The target is DNA-directed RNA polymerase subunit beta from Amycolatopsis.

Target sequence: MDGNRIALRLGGLLGAVTMPATLGRKVAPSLHVRAMPAPALVHPGGERWTFLSGPGSATLEHMAALVPMGVSVVGDDALVVLPSPETEALDLWRWVDWPTRADLPAQAALLATTRALAAPVPTARSETP

Starting minibinder sequence: QNLLPGVRVRRIPVDDSGDSFVYIVDIDVDPEAADRSPTVLTAELIRDAVEMFRNGSIPRALR

Folding the sequences together gives this model.
């Protein structure tokens, strides 16, 4: 794991949400459809994605619904390694959605989108006699 | 080091070889001083930092 890396320190106006890749594959297109794309990257091994967001705080309600799905909010002062030419060439950190100059989605909006896509559809059959 | 207004970068070695570094970027936008959306500015600065790393500007600035 040699080579130069770039890392972004979170906090202030900058947050991040990490989730399983299977969920991230649903979330990223939904953010695009909603015109609120977020930079998104894949961690080494390909199993976890991280989305960058604007500020916010996770509520207990959001986290109670999302933690069992493998979703976590990356803490203030934590470092997020960003993909670089060297890490992408080594198939380590890679961009899923490259950062643009567009506004970052609010963390609450990112979490709400994620919750909607993670939640099972209520079973209509259990309500049907 | 102040790379851009609101952007500071420092580096630490990846290992003891001295050949590779992690470049740590801090973005510190003052929301009270900005005439524009602070989160838009933050997004722009993230993009700028990523581009400056890719083109070698950040590694050169800390040489």
């Amino acid at each position: 794991m040699d080579g130069n890396r770039i890392a972004l320190r979170l906090g202030g106006l900058l947050g991040a949400v990490t989730m399983p890749a299977t969920l991230g594959r649903k979330v990223a297109p939904s953010l695009h459809v909603r015109a609120m794309p977020a930079p998104a990257l894949v961690h080494p091994g390909g199993e976890r994605w991280t989305f960058l967001s604007g500020p916010g705080s996770a509520t207990l309600e959001h986290m109670a619904a999302l933690v069992p799905m493998g979703v976590s909010v990356v803490g203030d002062d934590a470092l997020v390694v960003l993909p670089s030419p060297e890490t992408e060439a080594l198939d380590l950190w890679r961009w899923v959605d490259w950062p643009t100059r567009a506004d970052l989605p609010a963390q609450a909006a990112l979490l709400a989108t994620t919750r909607a896509l993670a939640a099972p559809v209520p079973t209509a059959r259990s309500e049907t006699p | 080091q102040n790379l851009l207004p609101g952007v500071r970068v420092r580096r630490i070695p990846v290992d003891d070889s001295g050949d590779s570094f992690v470049y740590i970027v801090d973005i510190d936008v003052d929301p009270e001083a900005a005439d524009r959306s602070p989160t838009v500015l933050t997004a722009e600065l993230i993009r700028d930092a990523v581009e400056m790393f890719r083109n070698g500007s950040i590694p050169r600035a800390l040489r």

All structures and binding outcomes here are computed predictions, and none has been measured.

## Variant 1

Q: What happens when the starting binder takes the swaps D35R/T39D?

A: The modelled interface deteriorates. In the binder's helix, T39 hydrogen-bonds to target D103, whereas D39 finds no lasting partner, and neighboring binder V40 loses its hold on D103 too. Repulsion between two carboxylates is a plausible cause. Binder loop position 35 makes no stable contact either way, though its effect is not separated out. The starting design remains the running best.

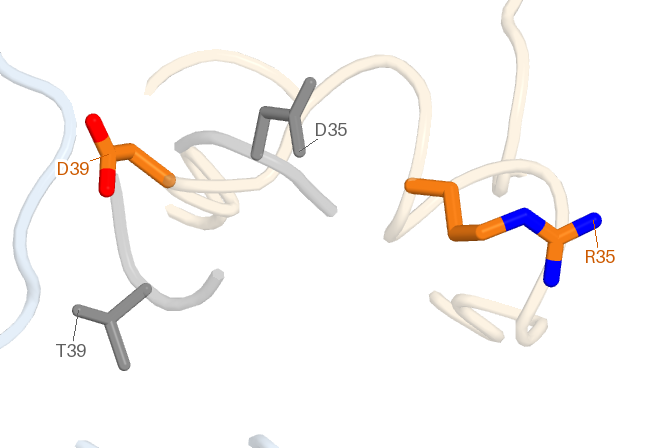
Binder swaps T39D and D35R, with old side chains gray and new ones orange; target residues, blue in the close-ups, are too distant to appear here. Here and below, any dashes link polar atoms that lie close in one sampled model; the text follows the consensus of the predictions, so the two can differ.

## Variant 2

Q: How does the binder respond to trading two charged residues for rings, with R10Y/D15H?

A: Predicted binding is about the same. Binder R10, on the second strand, lies near the similarly positive target R9. Tyrosine removes that pairing but forms no lasting contact, and binder loop position 15 stays unengaged. Relieving the apparent repulsion seems to matter little, and neither swap is kept.

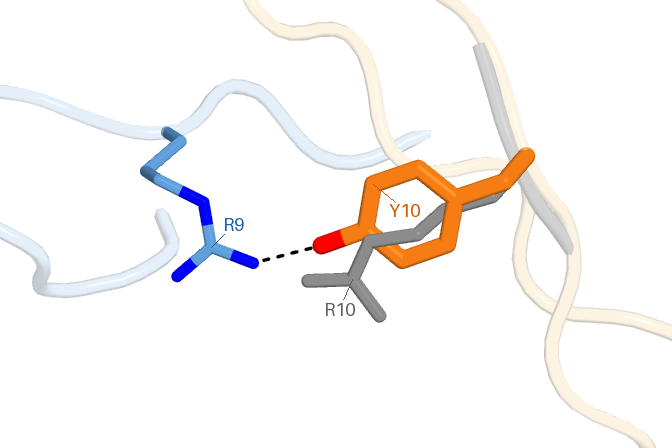
Binder swap R10Y beside target R9.

## Variant 3

Q: What if R47A/D48A trims two side chains on the binder's helix?

A: The modelled complex is about as stable as before. Binder R47 lies against target W98, P99 and R101 and hydrogen-bonds to the P99 backbone, while alanine keeps only a contact with P99. Binder D48 gives up its salt bridge to target R101. These interactions look dispensable here, perhaps because water competes well for exposed polar groups. The running best is unchanged.

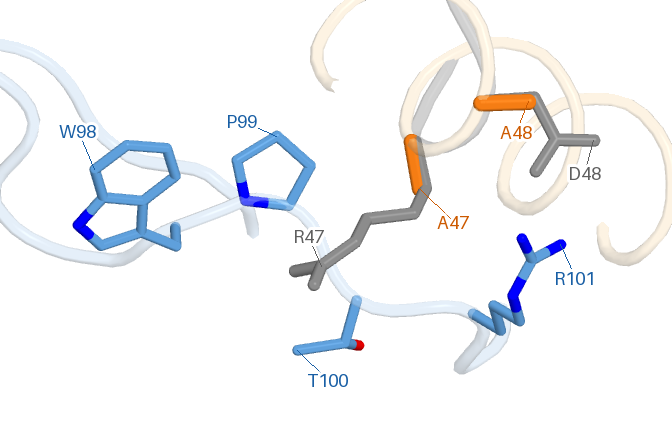
Binder swaps R47A/D48A with target W98, P99, T100 and R101.

## Variant 4

Q: What comes of pairing a loop swap with a helix swap in V14R/D48A?

A: This variant is predicted to bind more tightly. Binder V14 only grazes target G3, but the longer arginine hydrogen-bonds to the G3 backbone and rests against target R5, despite their shared charge. Binder V22 also gains contact with R5, and binder T42 with target L104. The salt bridge from binder D48 to target R101 disappears, as does the hydrogen bond from binder S20 to G3.

The arginine's reach is an attractive explanation, although neither swap is tested alone. Both carry forward into the new running best.

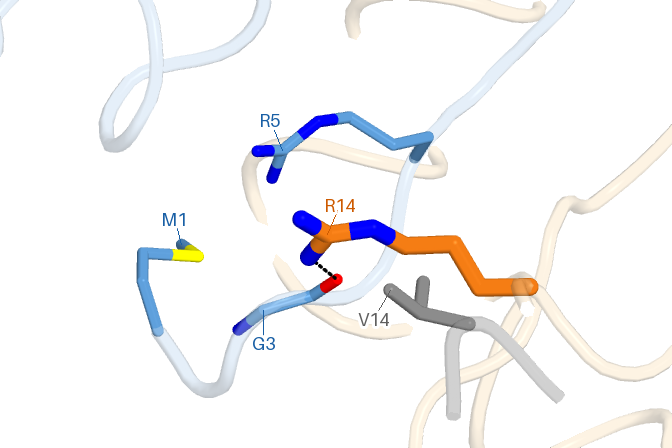
Binder swap V14R with target M1, G3 and R5.

## Variant 5

Q: How do the conservative swaps Y23F/V25I fare on the binder's third strand?

A: They are predicted to destabilize the complex. Backbone pairing with target R5, A7 and R9 survives, and binder F23 meets target N4 as tyrosine does. Binder I25, however, retains target L8 while losing valine's contact with target I6. The site may be sensitive to even one extra carbon, though the missing tyrosine hydroxyl could also matter. Both swaps are dropped.

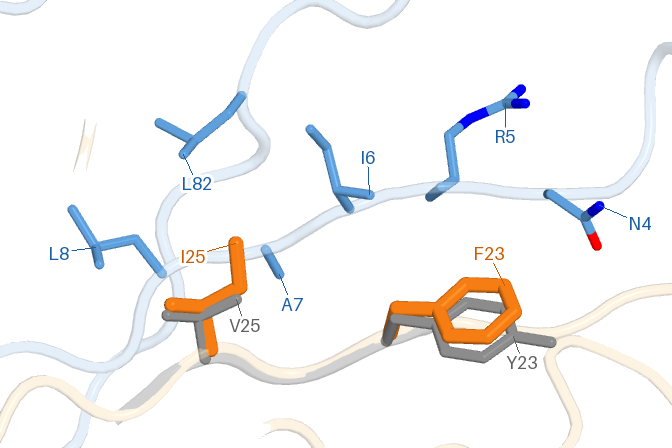
Binder swaps Y23F/V25I with target N4 through L8 and L82.

## Variant 6

Q: What follows from shortening a strand residue and charging a helix residue, with I24A/T42E?

A: By the model, the design is less likely to bind. Binder A24 still touches target L79. Binder E42 keeps target L104 and adds target L14 and a backbone hydrogen bond to target A102. Meanwhile binder V22, V25 and T39 lose interactions with target R5, L8 and D103, respectively. The gains may be outweighed by those losses, or by the cost of placing a charge among leucines. The running best stands.

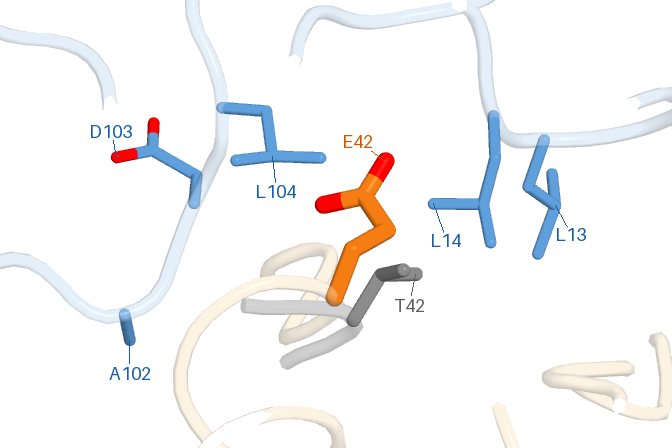
Binder swap T42E with target L13, L14, A102, D103 and L104.

## Variant 7

Q: What is the effect of the larger side chains in S20Y/V22Q?

A: Weaker binding is predicted. At binder loop position 20, tyrosine touches target G3 just as serine does. On the strand, binder Q22 contacts target A7 in place of valine's partner, target R5. Valine generally favors strand geometry more than glutamine does, which may contribute, but the two swaps cannot be disentangled. Neither is retained.

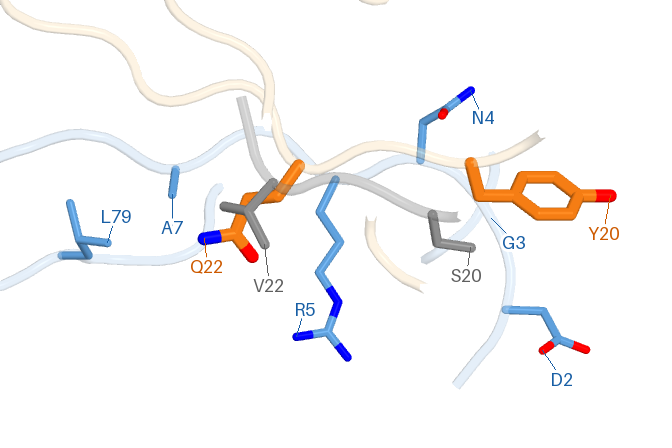
Binder swaps S20Y/V22Q with target residues including G3, R5 and A7.

## Variant 8

Q: Where does G18P/E32R, in the binder's loops, leave the design?

A: The modelled interface neither improves nor deteriorates appreciably. Neither position has a persistent target partner before or after. Proline restricts the backbone and arginine reverses a charge, yet the pair seems tolerated away from the contact surface. The running best stays as it is.

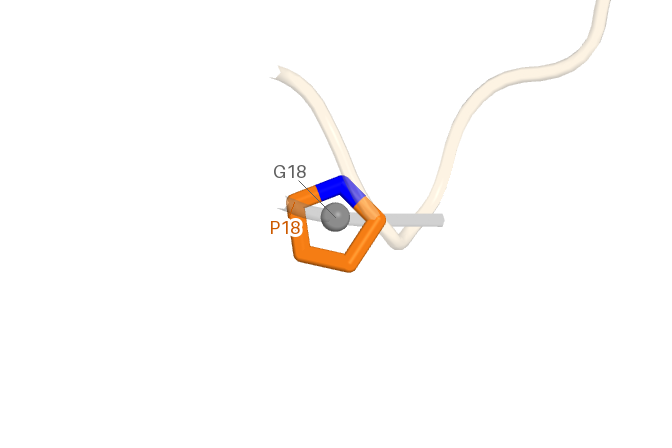
Binder swap G18P, with no target residue near enough to draw.

## Variant 9

Q: What does T39D/R47A do on the binder's helix?

A: It is predicted to destabilize the complex greatly. Binder T39 hydrogen-bonds to target D103 and leans on target L104, whereas aspartate only brushes target L13, P55 and D103. Binder V40 again loses its backbone hydrogen bond to D103. Binder A47 meets target P99 and T100 instead of arginine's partner, target W98. The echo of variant 1 suggests that an acid is poorly suited beside D103, though R47A may add to the damage. The pair is discarded.

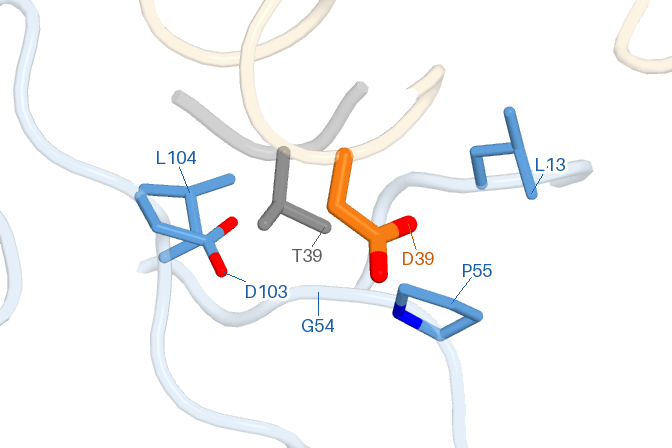
Binder swap T39D with target L13, G54, P55, D103 and L104.

## Variant 10

Q: How does the complex take I24R/F53M, on the binder's strand and helix?

A: The modelled interface deteriorates sharply. Binder R24 keeps target L79 but brings a positive charge against target R9. Binder F53 spans target N4, R5, I6 and S84; methionine holds I6 and S84 and adds target L82, but lets go of N4 and R5. Charge repulsion and the loss of a broad, rigid ring are both reasonable suspects. Neither swap carries forward.

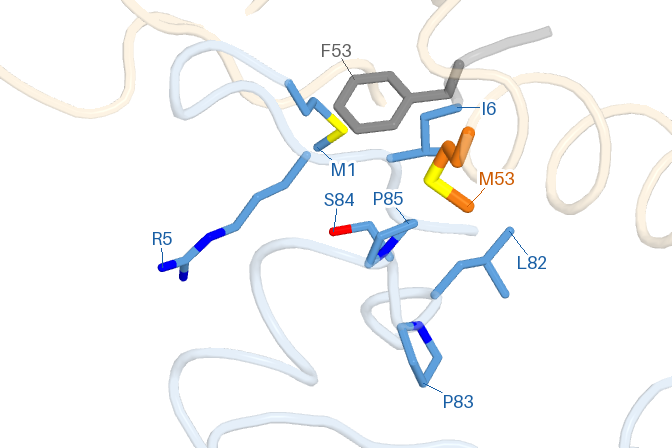
Binder swap F53M with target residues including R5, I6, L82 and S84.

## Variant 11

Q: What happens with Y23R/R47E, which adds one charge to the binder and reverses another?

A: The model finds binding far less likely. In the running best, binder Y23 rests against target N4 and pairs through its backbone with target R5 and A7, while binder R47 meets target W98. The variant cannot be placed reliably on the target, so there are no new contacts to explain the result. The running best is retained.

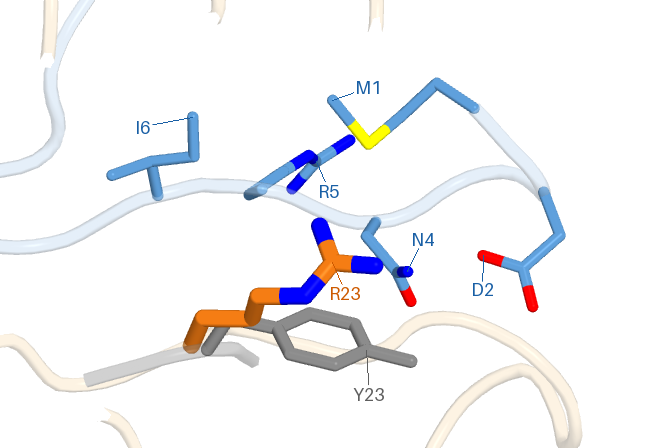
Binder swap Y23R with target M1, D2, N4, R5 and I6.

## Variant 12

Q: Suppose one binder side chain shrinks and another grows, as in R14A/V25F: what then?

A: Binding is predicted to be much weaker. Binder A14 loses the hydrogen bond to target G3 and hardly reaches target R5. Binder F25 preserves backbone pairing and contact with target I6, but loses target L8. Like isoleucine earlier, it keeps only part of valine's hydrophobic contact, suggesting a poor fit for bulk. Removing R14 may be costly as well, and both swaps are set aside.

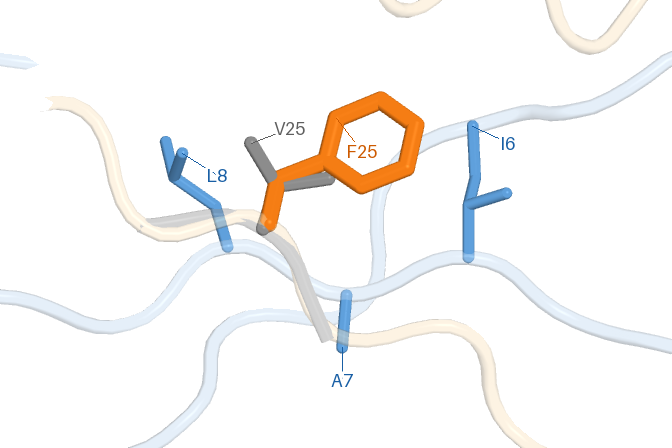
Binder swap V25F with target I6, A7 and L8.

## Variant 13

Q: How does the binder's helix fare with T39S/R47A?

A: The swaps are predicted to destabilize the complex. Binder S39 keeps the hydrogen bond to target D103 but, lacking threonine's methyl group, loses target L104. Binder A47 again exchanges target W98 for P99 and T100.

This design differs from variant 9 only at position 39 and suffers less, so the model prefers serine to aspartate there, probably because a neutral hydroxyl can donate a hydrogen bond to D103. The running best keeps T39 and R47.

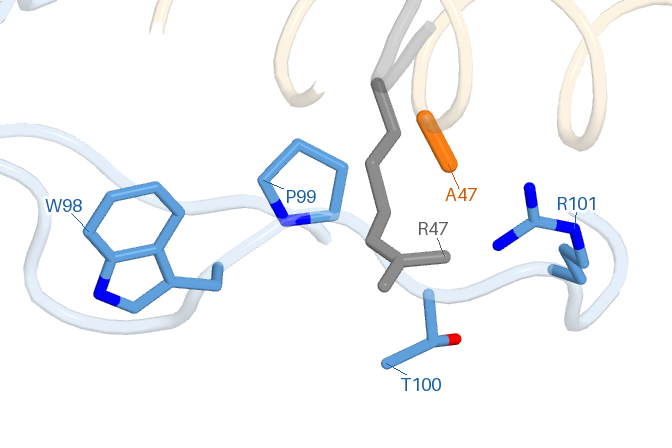
Binder swap R47A with target W98, P99, T100 and R101.

## Variant 14

Q: What does S20A/I24Y bring to the binder's loop and strand?

A: The modelled interface deteriorates. Binder A20 still touches target G3, and binder Y24 adds target A7 to its contact with target L79. Elsewhere, binder V25, I46 and F53 lose target I6, L8 and N4, respectively. The ring may gain its contact by disturbing the wider fit, although S20A could share the blame. Neither swap is adopted.

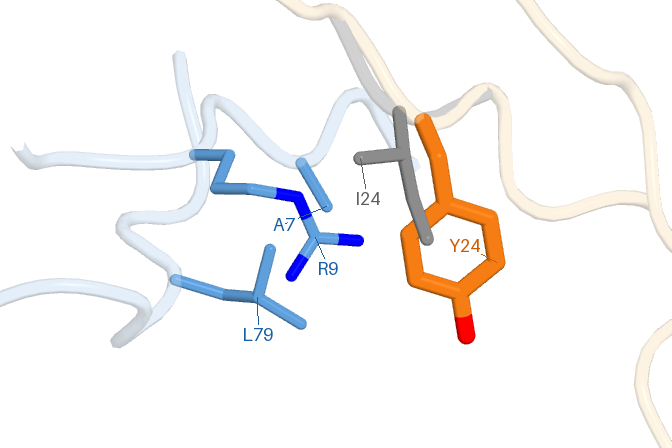
Binder swap I24Y with target A7, R9 and L79.

## Variant 15

Q: What results when S20R/R63Q adds an arginine to a binder loop and removes one from the chain's end?

A: The pair is predicted to stabilize the complex. Binder R20 touches target G3, as serine does, and binder position 63 has no lasting target contact in either form. The contacts therefore do not explain the gain, and neither swap can be credited alone. Both join V14R/D48A in the running best.

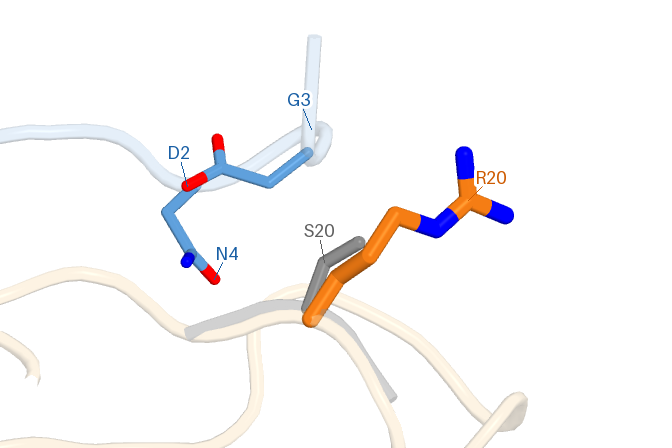
Binder swap S20R with target D2, G3 and N4.

## Variant 16

Q: How does this running best respond to R10T/T42V?

A: Its predicted binding hardly moves. Binder T10 removes the positive charge near target R9, again without evident benefit. Binder V42 keeps target L104 and adds target L13 and L14, as suits a nonpolar side chain, but binder A43 loses target A102 and D103. The gains and losses may cancel, and the swaps are not kept.

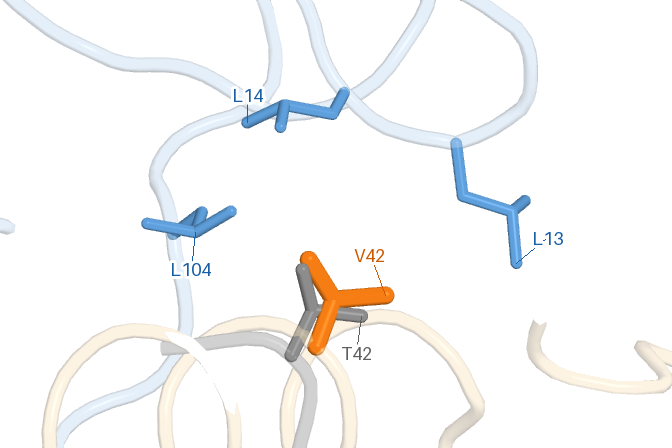
Binder swap T42V with target L13, L14 and L104.

## Variant 17

Q: What about F21H/P38L, on the binder's third strand and near the start of its helix?

A: The design is much less likely to bind, by the model. Binder H21 retains phenylalanine's backbone hydrogen bonds to target N4 and R5. Binder L38 loses proline's glancing contact with target L13, and binder T39, V40 and A43 all lose interactions with target D103. Proline may help position this end of the helix, but an effect of histidine cannot be excluded. The running best holds.

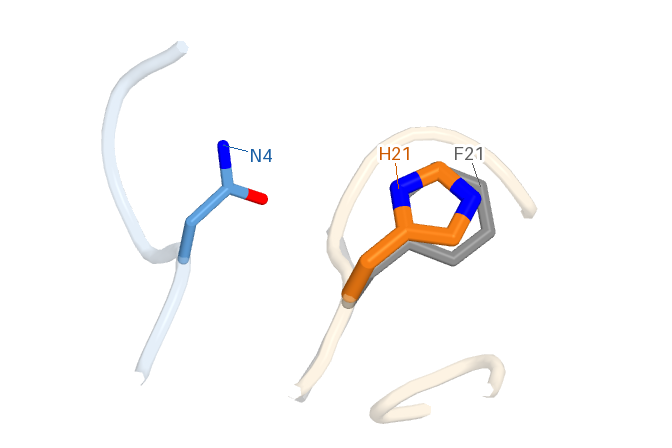
Binder swap F21H beside target N4.

## Variant 18

Q: What does the combination F21H/R47A do to the binder?

A: It is predicted to bind far more weakly. Binder H21 again preserves the backbone hydrogen bonds. Binder A47 touches target P99 and T100 but loses target W98 and the hydrogen bond to P99, while binder V25 and T42 lose target I6 and L104, respectively. Both variants containing F21H suffer large setbacks, hinting that phenylalanine matters, perhaps by supporting the binder's own fold. Its target contacts offer no explanation. Neither swap is kept.

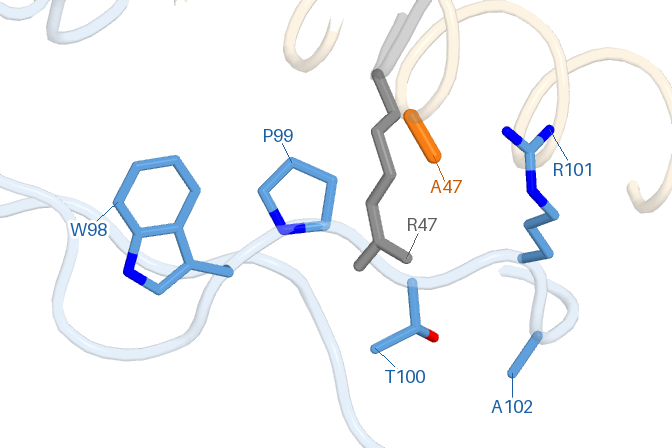
Binder swap R47A with target W98 through A102.

## What the target wants

The best design overall is variant 15, which carries V14R/S20R/D48A/R63Q and is predicted to bind more tightly than the start.

Final sequence: QNLLPGVRVRRIPRDDSGDRFVYIVDIDVDPEAADRSPTVLTAELIRAAVEMFRNGSIPRALQ

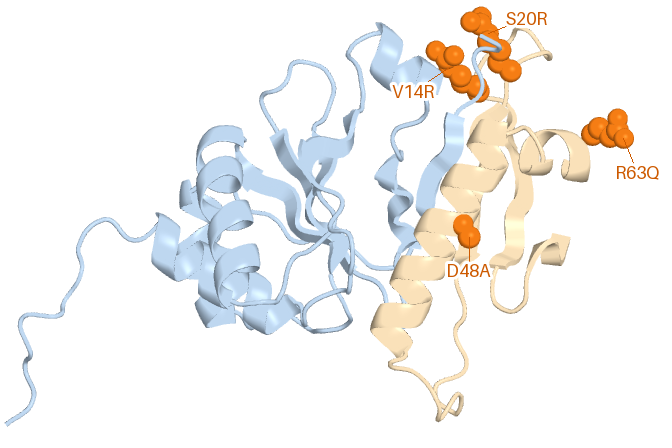
The whole final complex, with the target pale blue, the binder pale orange and the side chains that differ from the start as orange spheres.

The predictions favor a binder strand that pairs with the backbone of target R5, A7 and R9. That strand does best with aromatic F21 and Y23, and with compact hydrophobic residues at V22, I24 and V25, the last spanning target I6 and L8. Binder D26 adds a salt bridge to target R9. Nearby, the favored loop has arginines at positions 14 and 20 reaching target G3, although each arrives with a companion swap.

On the binder's helix, the model favors P38 followed by a hydroxyl-bearing T39 facing target D103, nonpolar I46 against target L8 and L14, and the ring of F53 across target N4, R5, I6 and S84. Binder D48 and its salt bridge appear dispensable. Binder R47 is safer kept, since its removal is tolerated in the starting design but accompanies a setback in every later attempt.

Because the swaps come in pairs, the cautions are inferences. The predictions argue against an acid at binder position 39 or 42, histidine at 21, arginine at 23 or 24, and extra bulk at 24 or 25. They favor preserving the fit along the strand and around target D103 over adding contacts at its expense.